Biochemist: Our target is a DUF6809 family protein from Intestinimonas, possibly only one domain of it, and the binder is a 65-residue minibinder. Here are the two starting sequences.
Target: MDNILDQLYAGKLSPFEVPRSPDQEYESAAERFTLAWESLMDDPDPERQRLLLQLEKEHEALLNLLERSAFARGFRLGGQLVAEIFR
Starting binder: GRRPTALEVLTAATLRERGEKRTRELLRLAEKAREEGNEKLALFLAATAYFYYFEIEEKAEGLLS

Backbone model:
Amino acid sequence: MDNILDQLYAGKLSPFEVPRSPDQEYESAAERFTLAWESLMDDPDPERQRLLLQLEKEHEALLNLLERSAFARGFRLGGQLVAEIFR
Amino acid sequence: GRRPTALEVLTAATLRERGEKRTRELLRLAEKAREEGNEKLALFLAATAYFYYFEIEEKAEGLLS
């Protein structure tokens, strides 16, 4: 059994130290997207509003699929790790 | 490679933020299990949190490439 069990158990490892893209770029893009979406929704045309709301629904469905897939794999790998360590 | 669109950047950022929130909750639950002496559950929840977050990061980066 290696150090990873002890480190995980003690809370010494953090996944948040993994590098990722700069937050300012993401926040700027999110702001631009939100302003554009709100501008389109301000148009009183009911068909455009319906299509935009449907787009929002489909985007949420995509996010949910990605999140559930990641969780299922993490759950499976976590269980395999525990089973291996305590065999 | 090409520059990602604003929608791709927003999607990746949203996925990361939601992933971070769920990962923190799993780690909080793991810490509680450890404090209660449930070593196997604590390890399981912490391991799940780590693998889940790395999968989230991989999926988010995939959206940007």
How does the starting design sit?

Structural biologist: It lays two helices against the target. On helix 1, Leu7 and Leu10 meet the target's Phe33, while Arg18 forms salt bridges with the target's Glu60 and Glu67. On helix 2, Leu43, Phe44 and Phe51 cover the target's last helix, between Gly74 and Phe86, and Tyr50 and Tyr53 reach its loop around Pro15. Structures and outcomes alike are computed, not measured: each effect comes from comparing how a structure prediction model scores the interfaces.

Biochemist: The first round is p.Thr11Leu + p.Leu15Tyr, both on helix 1. Thr11 hydrogen-bonds to the target's His59, and Leu15 packs against the target's Leu66 and Glu67. If we make both substitutions, do we lose predicted affinity?

Structural biologist: Yes, predicted affinity falls, so the starting design stays the incumbent. Leu11 now packs against the target's Leu62, Leu63 and Leu66, and Tyr15 keeps its old neighbours, but the whole pose shifts. One likely factor is that leucine's side chain cannot replace threonine's hydrogen bond to His59.

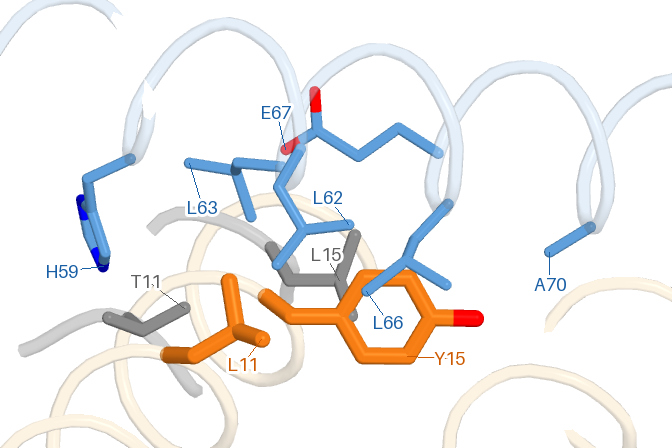
Close-up of p.Thr11Leu + p.Leu15Tyr, with the old side chains gray, the new ones orange and the target's residues, including His59, Leu63 and Leu66, blue. In every panel, a dashed line is a polar contact in that particular model; the discussion ignores those that don't recur across predictions.

Biochemist: Next, p.Arg22Thr + p.Arg24Glu + p.Leu43Ala + p.Lys59Ile. On helix 1, Arg22 packs against the target's Phe71 and Arg24 against its Phe16. On helix 2, Leu43 touches the target's Leu5, Val82, Ile85 and Phe86, while Lys59 packs on Leu66, Ser69 and Ala70 and hydrogen-bonds to Ser69. Characterise the predicted binding outcome.

Structural biologist: Unchanged predicted binding, and the incumbent stays. Thr22 and Glu24 make no steady contact, Ala43 keeps only the target's Phe86, and Ile59 keeps only its Leu66. The two arginine contacts look dispensable, though four substitutions together could hide opposing effects.

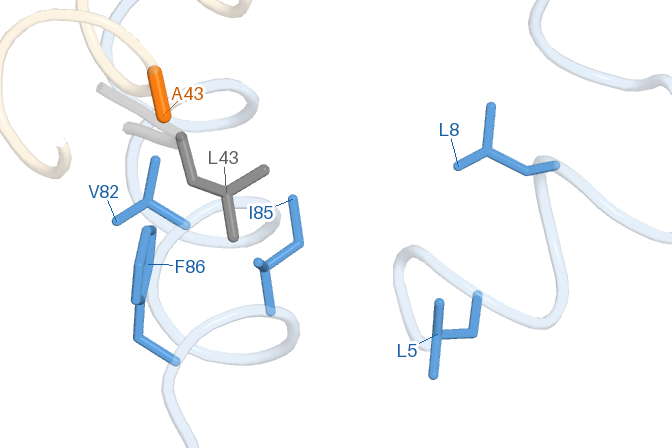
Close-up of p.Leu43Ala beside the target's Leu5, Val82, Ile85 and Phe86.

Biochemist: Then p.Leu27Tyr + p.Glu55Ala. Leu27, on helix 1, packs on the target's Pro15. Glu55, on helix 2, packs on the target's Ala70 and Arg73 and forms a salt bridge with Arg73. Tell me whether this pair affects how the binder is predicted to bind.

Structural biologist: It doesn't appear to, so the incumbent is retained. Tyr27 exchanges the target's Pro15 for its neighbour Phe16. Ala55 still packs against Ala70 and Arg73, but has no charge to pair with the arginine. Either that salt bridge contributes little in the model, or Tyr27 compensates.

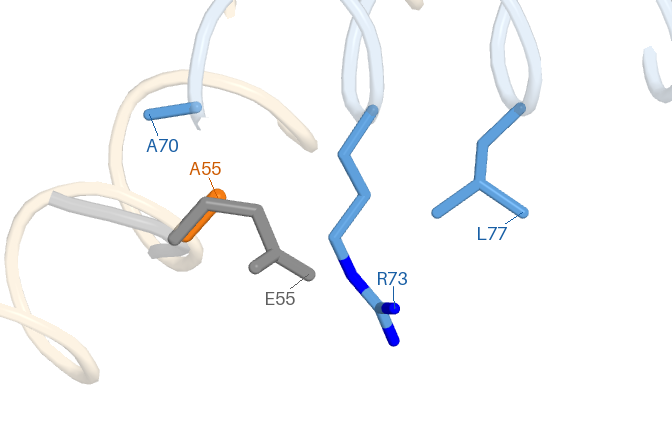
Close-up of p.Glu55Ala, with the target's Ala70, Arg73 and Leu77.

Biochemist: The next round is p.Ala6Glu + p.Arg16Gln + p.Leu27Phe + p.Ile56Ser. Ala6 packs on the target's Ala29. Arg16 packs on and hydrogen-bonds to the target's Tyr26, but lies close to its like-charged Arg20. Leu27 meets the target's Pro15 and, on helix 2, Ile56 meets its Ala70. What is the expected affinity change?

Structural biologist: A large predicted decrease, so this variant is dropped. The model doesn't settle on a trustworthy placement, which leaves no new contacts to read. Ser56 is a plausible contributor, being smaller and more polar than isoleucine, but nothing separates it from the other three.

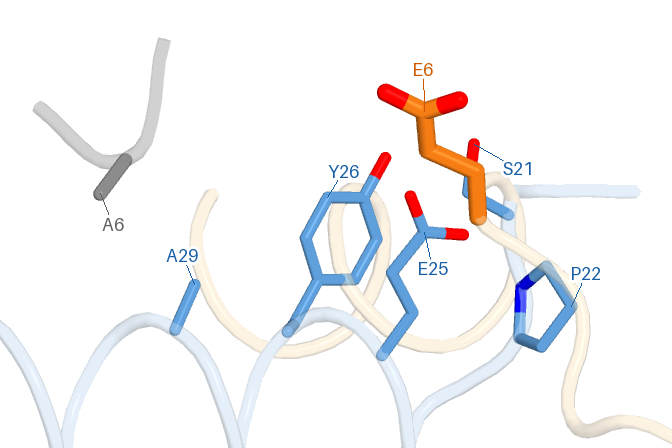
Close-up of p.Ala6Glu laid onto the earlier design's pose, near the target's Glu25, Tyr26 and Ala29.

Biochemist: Now p.Glu20Asp + p.Phe54Val. Glu20, on helix 1, packs on the target's Phe16 and forms a salt bridge with its Arg20. Phe54, on helix 2, packs on the target's Val18. Does the pair make the predicted association less stable?

Structural biologist: Yes, much less stable in the prediction, and the incumbent stands. Again the modelled pose is too uncertain to interpret. Aspartate keeps the negative charge and valine stays hydrophobic, so the contacts don't explain so large a drop.

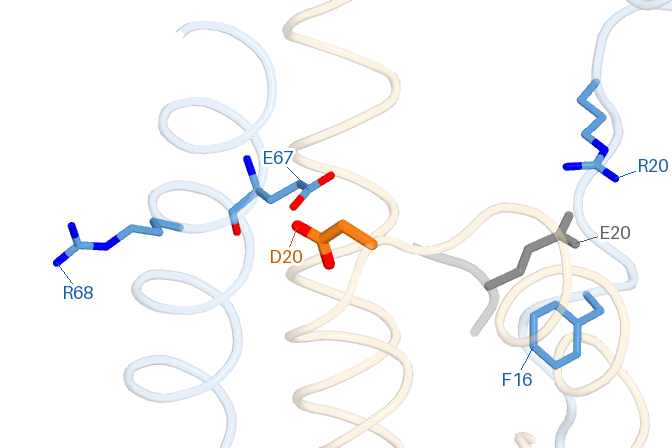
Close-up of p.Glu20Asp laid onto the earlier design's pose, near the target's Phe16 and Arg20.

Biochemist: Moving to helix 2, p.Thr48His + p.Glu57Gln. Thr48 packs on the target's Gly74 and Phe75, and Glu57 only grazes its Val18, Pro19 and Arg20. If we make this change, do we lose predicted affinity?

Structural biologist: No, predicted affinity is kept, without a gain, so the incumbent remains. The side chain of His48 hydrogen-bonds to the backbone of the target's Phe71 and Phe75, and also packs on both residues and Gly74. Gln57 has only a slight contact with Arg20. The new hydrogen bonds may be offset by contacts lost elsewhere, such as Glu20 on the target's Phe16.

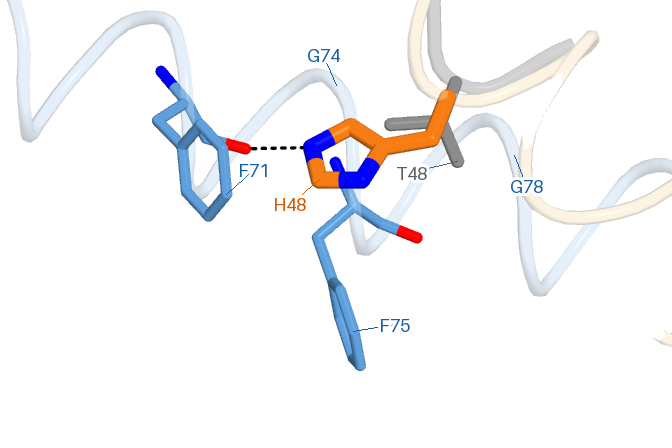
Close-up of p.Thr48His, with the target's Phe71, Gly74 and Phe75.

Biochemist: The next set is p.Ala6Gln + p.Arg16Lys + p.Arg34Lys + p.Lys40Pro. Ala6 touches the target's Ala29, and Arg16 packs on and hydrogen-bonds to its Tyr26, near Arg20. Arg34, at the end of helix 1, packs on the target's Tyr9, and Lys40, on helix 2, packs on its Phe86. Characterise the predicted outcome.

Structural biologist: Binding is predicted to be unchanged, and the incumbent is kept. Gln6, Lys16 and Lys34 have no steady target contact, while Pro40 still packs on Phe86. The lost contacts at 6, 16 and 34 therefore look expendable, at least when both arginines become another positively charged residue.

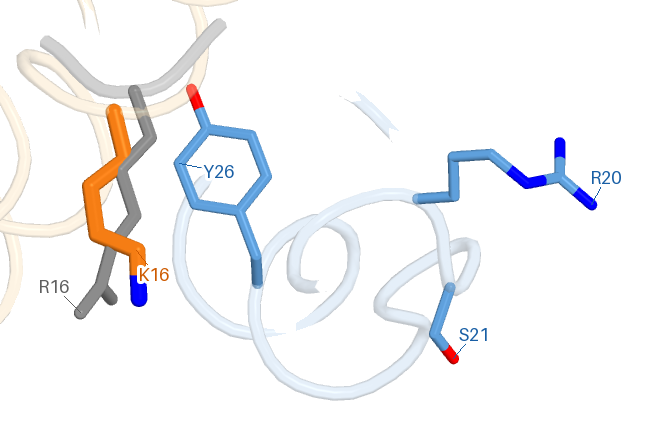
Close-up of p.Arg16Lys, with the target's Arg20, Ser21 and Tyr26.

Biochemist: Four on helix 2 next: p.Glu39Pro + p.Ala46Thr + p.Glu55Gln + p.Ile56Phe. Glu39 packs on the target's Tyr9, Ala46 on its Leu8, and Ile56 on its Ala70. Glu55 packs on Ala70 and Arg73, with a salt bridge to Arg73. Tell me whether this affects the predicted binding.

Structural biologist: It seems to: binding is predicted to weaken, and the incumbent holds. Pro39 and Thr46 keep their neighbours. Gln55 keeps its packing but has a hydrogen bond to the target's Arg73 in place of the salt bridge, and Phe56 hardly meets Ala70. Since Ala55 was tolerated earlier, the lost charge is unlikely to be the whole story; the bulkier Phe56 may fit poorly.

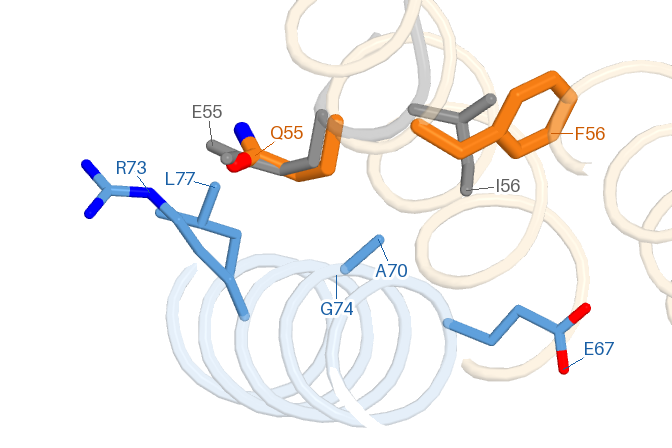
Close-up of p.Glu55Gln + p.Ile56Phe, with the target's Ala70, Arg73 and Leu77.

Biochemist: Back to helix 1 with p.Glu20Lys + p.Arg34Ala. Glu20 packs on the target's Phe16 and pairs with its Arg20, and Arg34 packs on its Tyr9. What is the expected affinity change?

Structural biologist: None to speak of in the prediction, so the incumbent carries on. Lys20 turns to the target's Ser21, which it packs on and hydrogen-bonds to, and forms a salt bridge with Asp23. Ala34 touches nothing steadily. One charge pair has probably stood in for another.

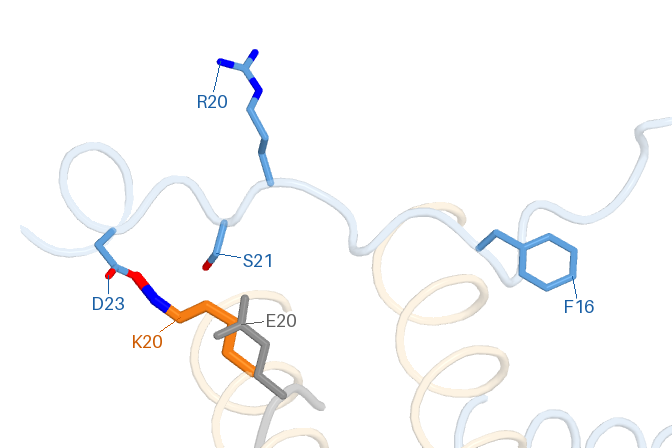
Close-up of p.Glu20Lys, with the target's Phe16, Arg20, Ser21 and Asp23.

Biochemist: Next, p.Arg16Asp + p.Tyr53Asp. Arg16 packs on and hydrogen-bonds to the target's Tyr26, beside Arg20. Tyr53, on helix 2, packs on the target's Pro15 and Phe16. Does the pair make the predicted association less stable?

Structural biologist: Yes, far less stable by prediction, and the incumbent stays. No reliable pose emerges, so the new contacts are unknown. Asp53 would put a small charged group where an aromatic ring met Pro15 and Phe16, a likely handicap, though Asp16 arrives with it.

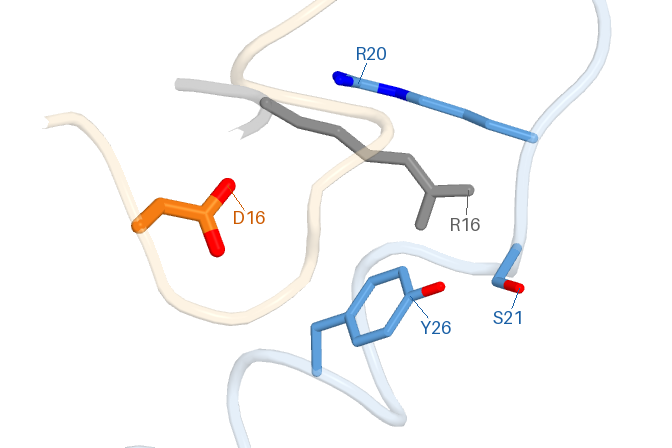
Close-up of p.Arg16Asp laid onto the earlier design's pose, with the target's Arg20, Ser21 and Tyr26.

Biochemist: Now p.Leu10Met + p.Ala13Gly + p.Leu15Glu + p.Ala46Ile. On helix 1, Leu10 packs on the target's Ala30 and Phe33, Ala13 on its Tyr26, and Leu15 on its Leu66 and Glu67. On helix 2, Ala46 packs on the target's Leu8. If we make these, do we lose predicted affinity?

Structural biologist: Yes, predicted affinity falls sharply, and the incumbent is unchanged. The model gives no dependable arrangement to examine. Glu15 is a reasonable suspect, since it would bring negative charge towards the target's Glu67, but the four effects can't be separated.

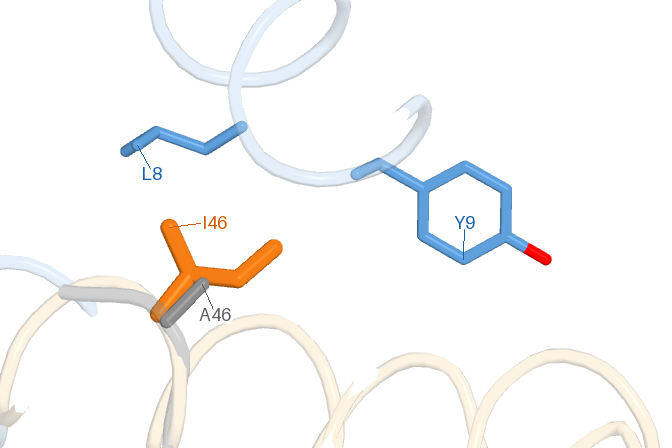
Close-up of p.Ala46Ile laid onto the earlier design's pose, near the target's Leu8 and Tyr9.

Biochemist: Then p.Leu15Arg + p.Leu43Val. Leu15 packs on the target's Leu66 and Glu67, and Leu43 on its Leu5, Val82, Ile85 and Phe86. Characterise the predicted outcome.

Structural biologist: Severely impaired predicted binding, so the incumbent stays. Arg15 packs on the target's Leu63 and Leu66, Val43 retains only Phe86, and the binder's Arg18 loses its salt bridge to Glu67. Because the even smaller Ala43 was tolerated in another set, the charged Arg15 among leucines looks the likelier problem, though this isn't proven.

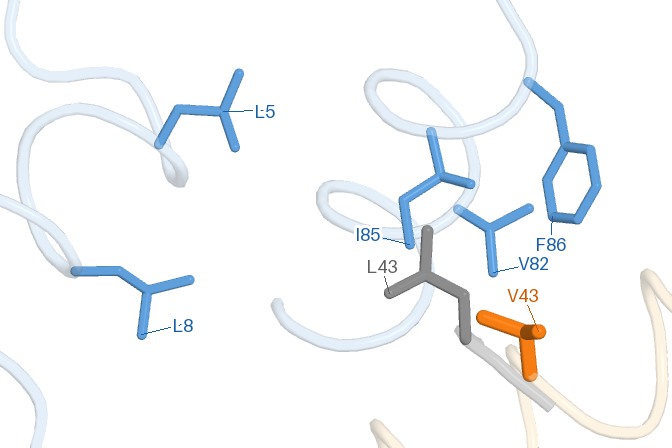
Close-up of p.Leu43Val, with the target's Leu5, Val82, Ile85 and Phe86.

Biochemist: The next round is p.Leu10Phe + p.Tyr50Phe + p.Phe54Gln + p.Lys59Ile. Leu10 packs on the target's Ala30 and Phe33. On helix 2, Tyr50 packs on Leu8, Leu13 and Pro15, Phe54 on Val18, and Lys59 on Leu66, Ser69 and Ala70, with a hydrogen bond to Ser69. Tell me whether this affects the predicted binding.

Structural biologist: It seems to: binding is predicted to improve, and this variant becomes the incumbent. Phe10 keeps its neighbours and adds the target's His59. Phe50 keeps its three and adds Ser14. Gln54 has no steady contact, and Ile59 keeps only Leu66. The larger Phe10 may help by covering more surface, but the credit belongs to the set; Ile59 was also present in an earlier round that brought no gain.

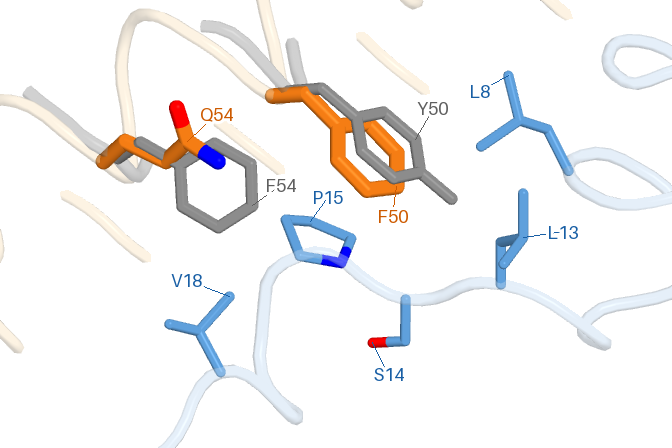
Close-up of p.Tyr50Phe + p.Phe54Gln, with the target's Leu8, Leu13, Pro15 and Val18.

Biochemist: On that new incumbent, p.Phe51Asn + p.Glu57Tyr, both on helix 2. Phe51 packs on the target's Gly74, Leu77, Gly78 and Leu81. Glu57 now packs on and forms a salt bridge with its Arg20. What is the expected affinity change?

Structural biologist: A predicted decrease, so the incumbent from the previous round stays. Asn51 reaches only the target's Gly74 and Leu77, and Tyr57 packs on Pro19 instead of pairing with Arg20. A small polar side chain probably suits this greasy patch poorly, but the lost salt bridge may matter too.

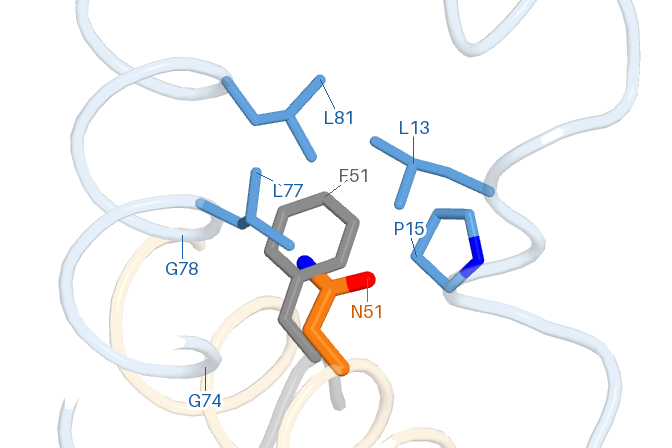
Close-up of p.Phe51Asn, with the target's Gly74, Leu77, Gly78 and Leu81.

Biochemist: Next, p.Ala13Val + p.Glu17Arg on helix 1. Ala13 makes only marginal contact with the target's Ala30, and Glu17 has no steady partner. Does the pair make the predicted association less stable?

Structural biologist: No, it is predicted to become more stable, and this variant takes over as the incumbent. Val13 packs on the target's Tyr26 and Ala30, and Arg17 forms a salt bridge with its Glu27. Added hydrophobic bulk and a matched charge are both plausible reasons, but the round doesn't tell them apart.

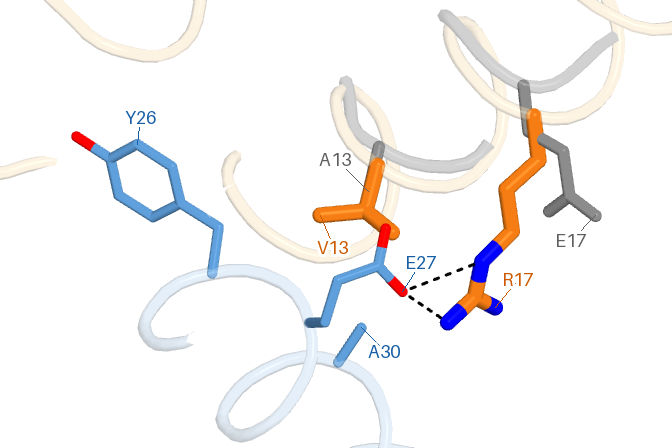
Close-up of p.Ala13Val + p.Glu17Arg, with the target's Tyr26, Glu27 and Ala30.

Biochemist: From there, p.Val13Asp + p.Leu26Tyr + p.Phe44Ile + p.Ala47Lys. Val13 packs on the target's Tyr26 and Ala30, and Leu26 on its Phe71. On helix 2, Phe44 packs on Phe75, Gly78, Gly79 and Val82, while Ala47 just brushes Gly78 and Leu81. If we make these, do we lose predicted affinity?

Structural biologist: Yes, a large predicted loss, and the incumbent stands. Asp13 has no steady contact, the binder's Tyr26 still packs on Phe71, Ile44 keeps only Phe75 and Val82, and Lys47 packs on Leu81. The binder's Arg17 also loses its salt bridge. Charge at 13, where valine met hydrophobic surface, is a likely contributor among four.

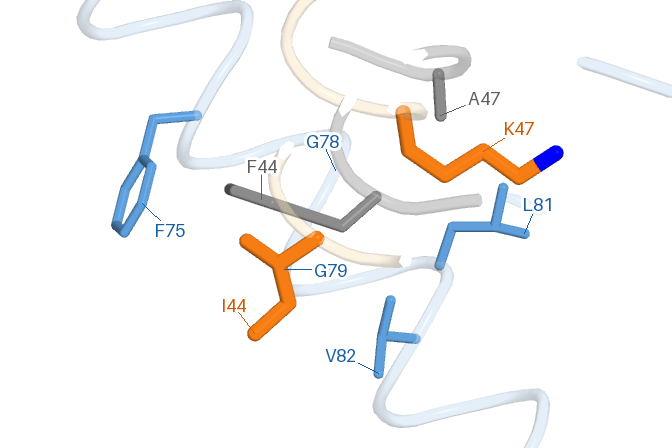
Close-up of p.Phe44Ile + p.Ala47Lys, with the target's Phe75, Gly78, Leu81 and Val82.

Biochemist: Now p.Arg17Gln + p.Leu64Phe. Arg17 forms a salt bridge with the target's Glu27, and Leu64, near the end of helix 2, packs on its Tyr26. Characterise the predicted outcome.

Structural biologist: Impaired predicted binding, so the incumbent is kept. Gln17 hydrogen-bonds to Glu27, and Phe64 makes only faint contact with the target's Tyr26. Neutral glutamine can't replace the salt bridge, which may account for part of the loss.

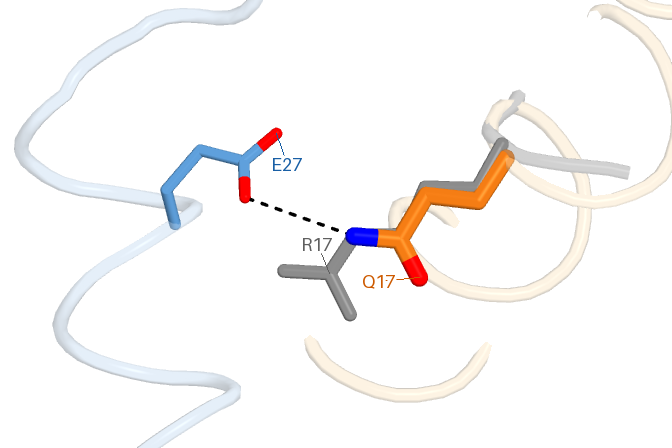
Close-up of p.Arg17Gln beside the target's Glu27.

Biochemist: Which design finishes as the overall best?

Structural biologist: The incumbent carrying Phe10, Val13, Arg17, Phe50, Gln54 and Ile59, which is predicted to bind better than the starting design.
Final binder: GRRPTALEVFTAVTLRRRGEKRTRELLRLAEKAREEGNEKLALFLAATAFFYYQEIEEIAEGLLS

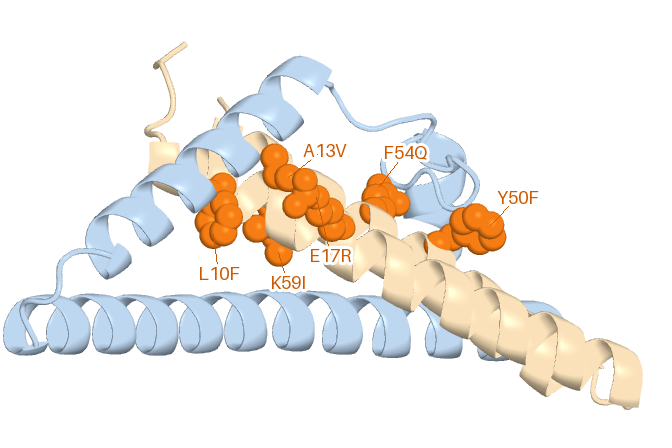
The whole final complex, with the target pale blue, the binder pale orange and the side chains that differ from the start shown as orange spheres.

Biochemist: So what does this target want from a binder?

Structural biologist: On helix 1, the predictions favor hydrophobic side chains at 10, 13 and 15. Phe10 and Val13 belong to the improved sets, and Leu15 is best left alone: tyrosine, glutamate and arginine there all came in weaker variants. Position 17 favors arginine, facing the target's Glu27. Keeping Thr11 and its hydrogen bond to His59 also looks prudent.

Biochemist: And helix 2?

Structural biologist: Keep large hydrophobic residues at 44 and 51 against the target's glycine-containing helix, an aromatic at 50 and 53 near its Pro15 loop, and isoleucine at 56. Most of that rests on combined substitutions, so treat it as guidance. Positions 22, 24 and 34 look free to change, and 43, 48 and 55 tolerated at least one substitution. Position 20 accepted lysine, but the set containing aspartate did badly. Above all, avoid putting charge where the binder meets hydrophobic surface, and match charges at the rim with opposite ones on the target.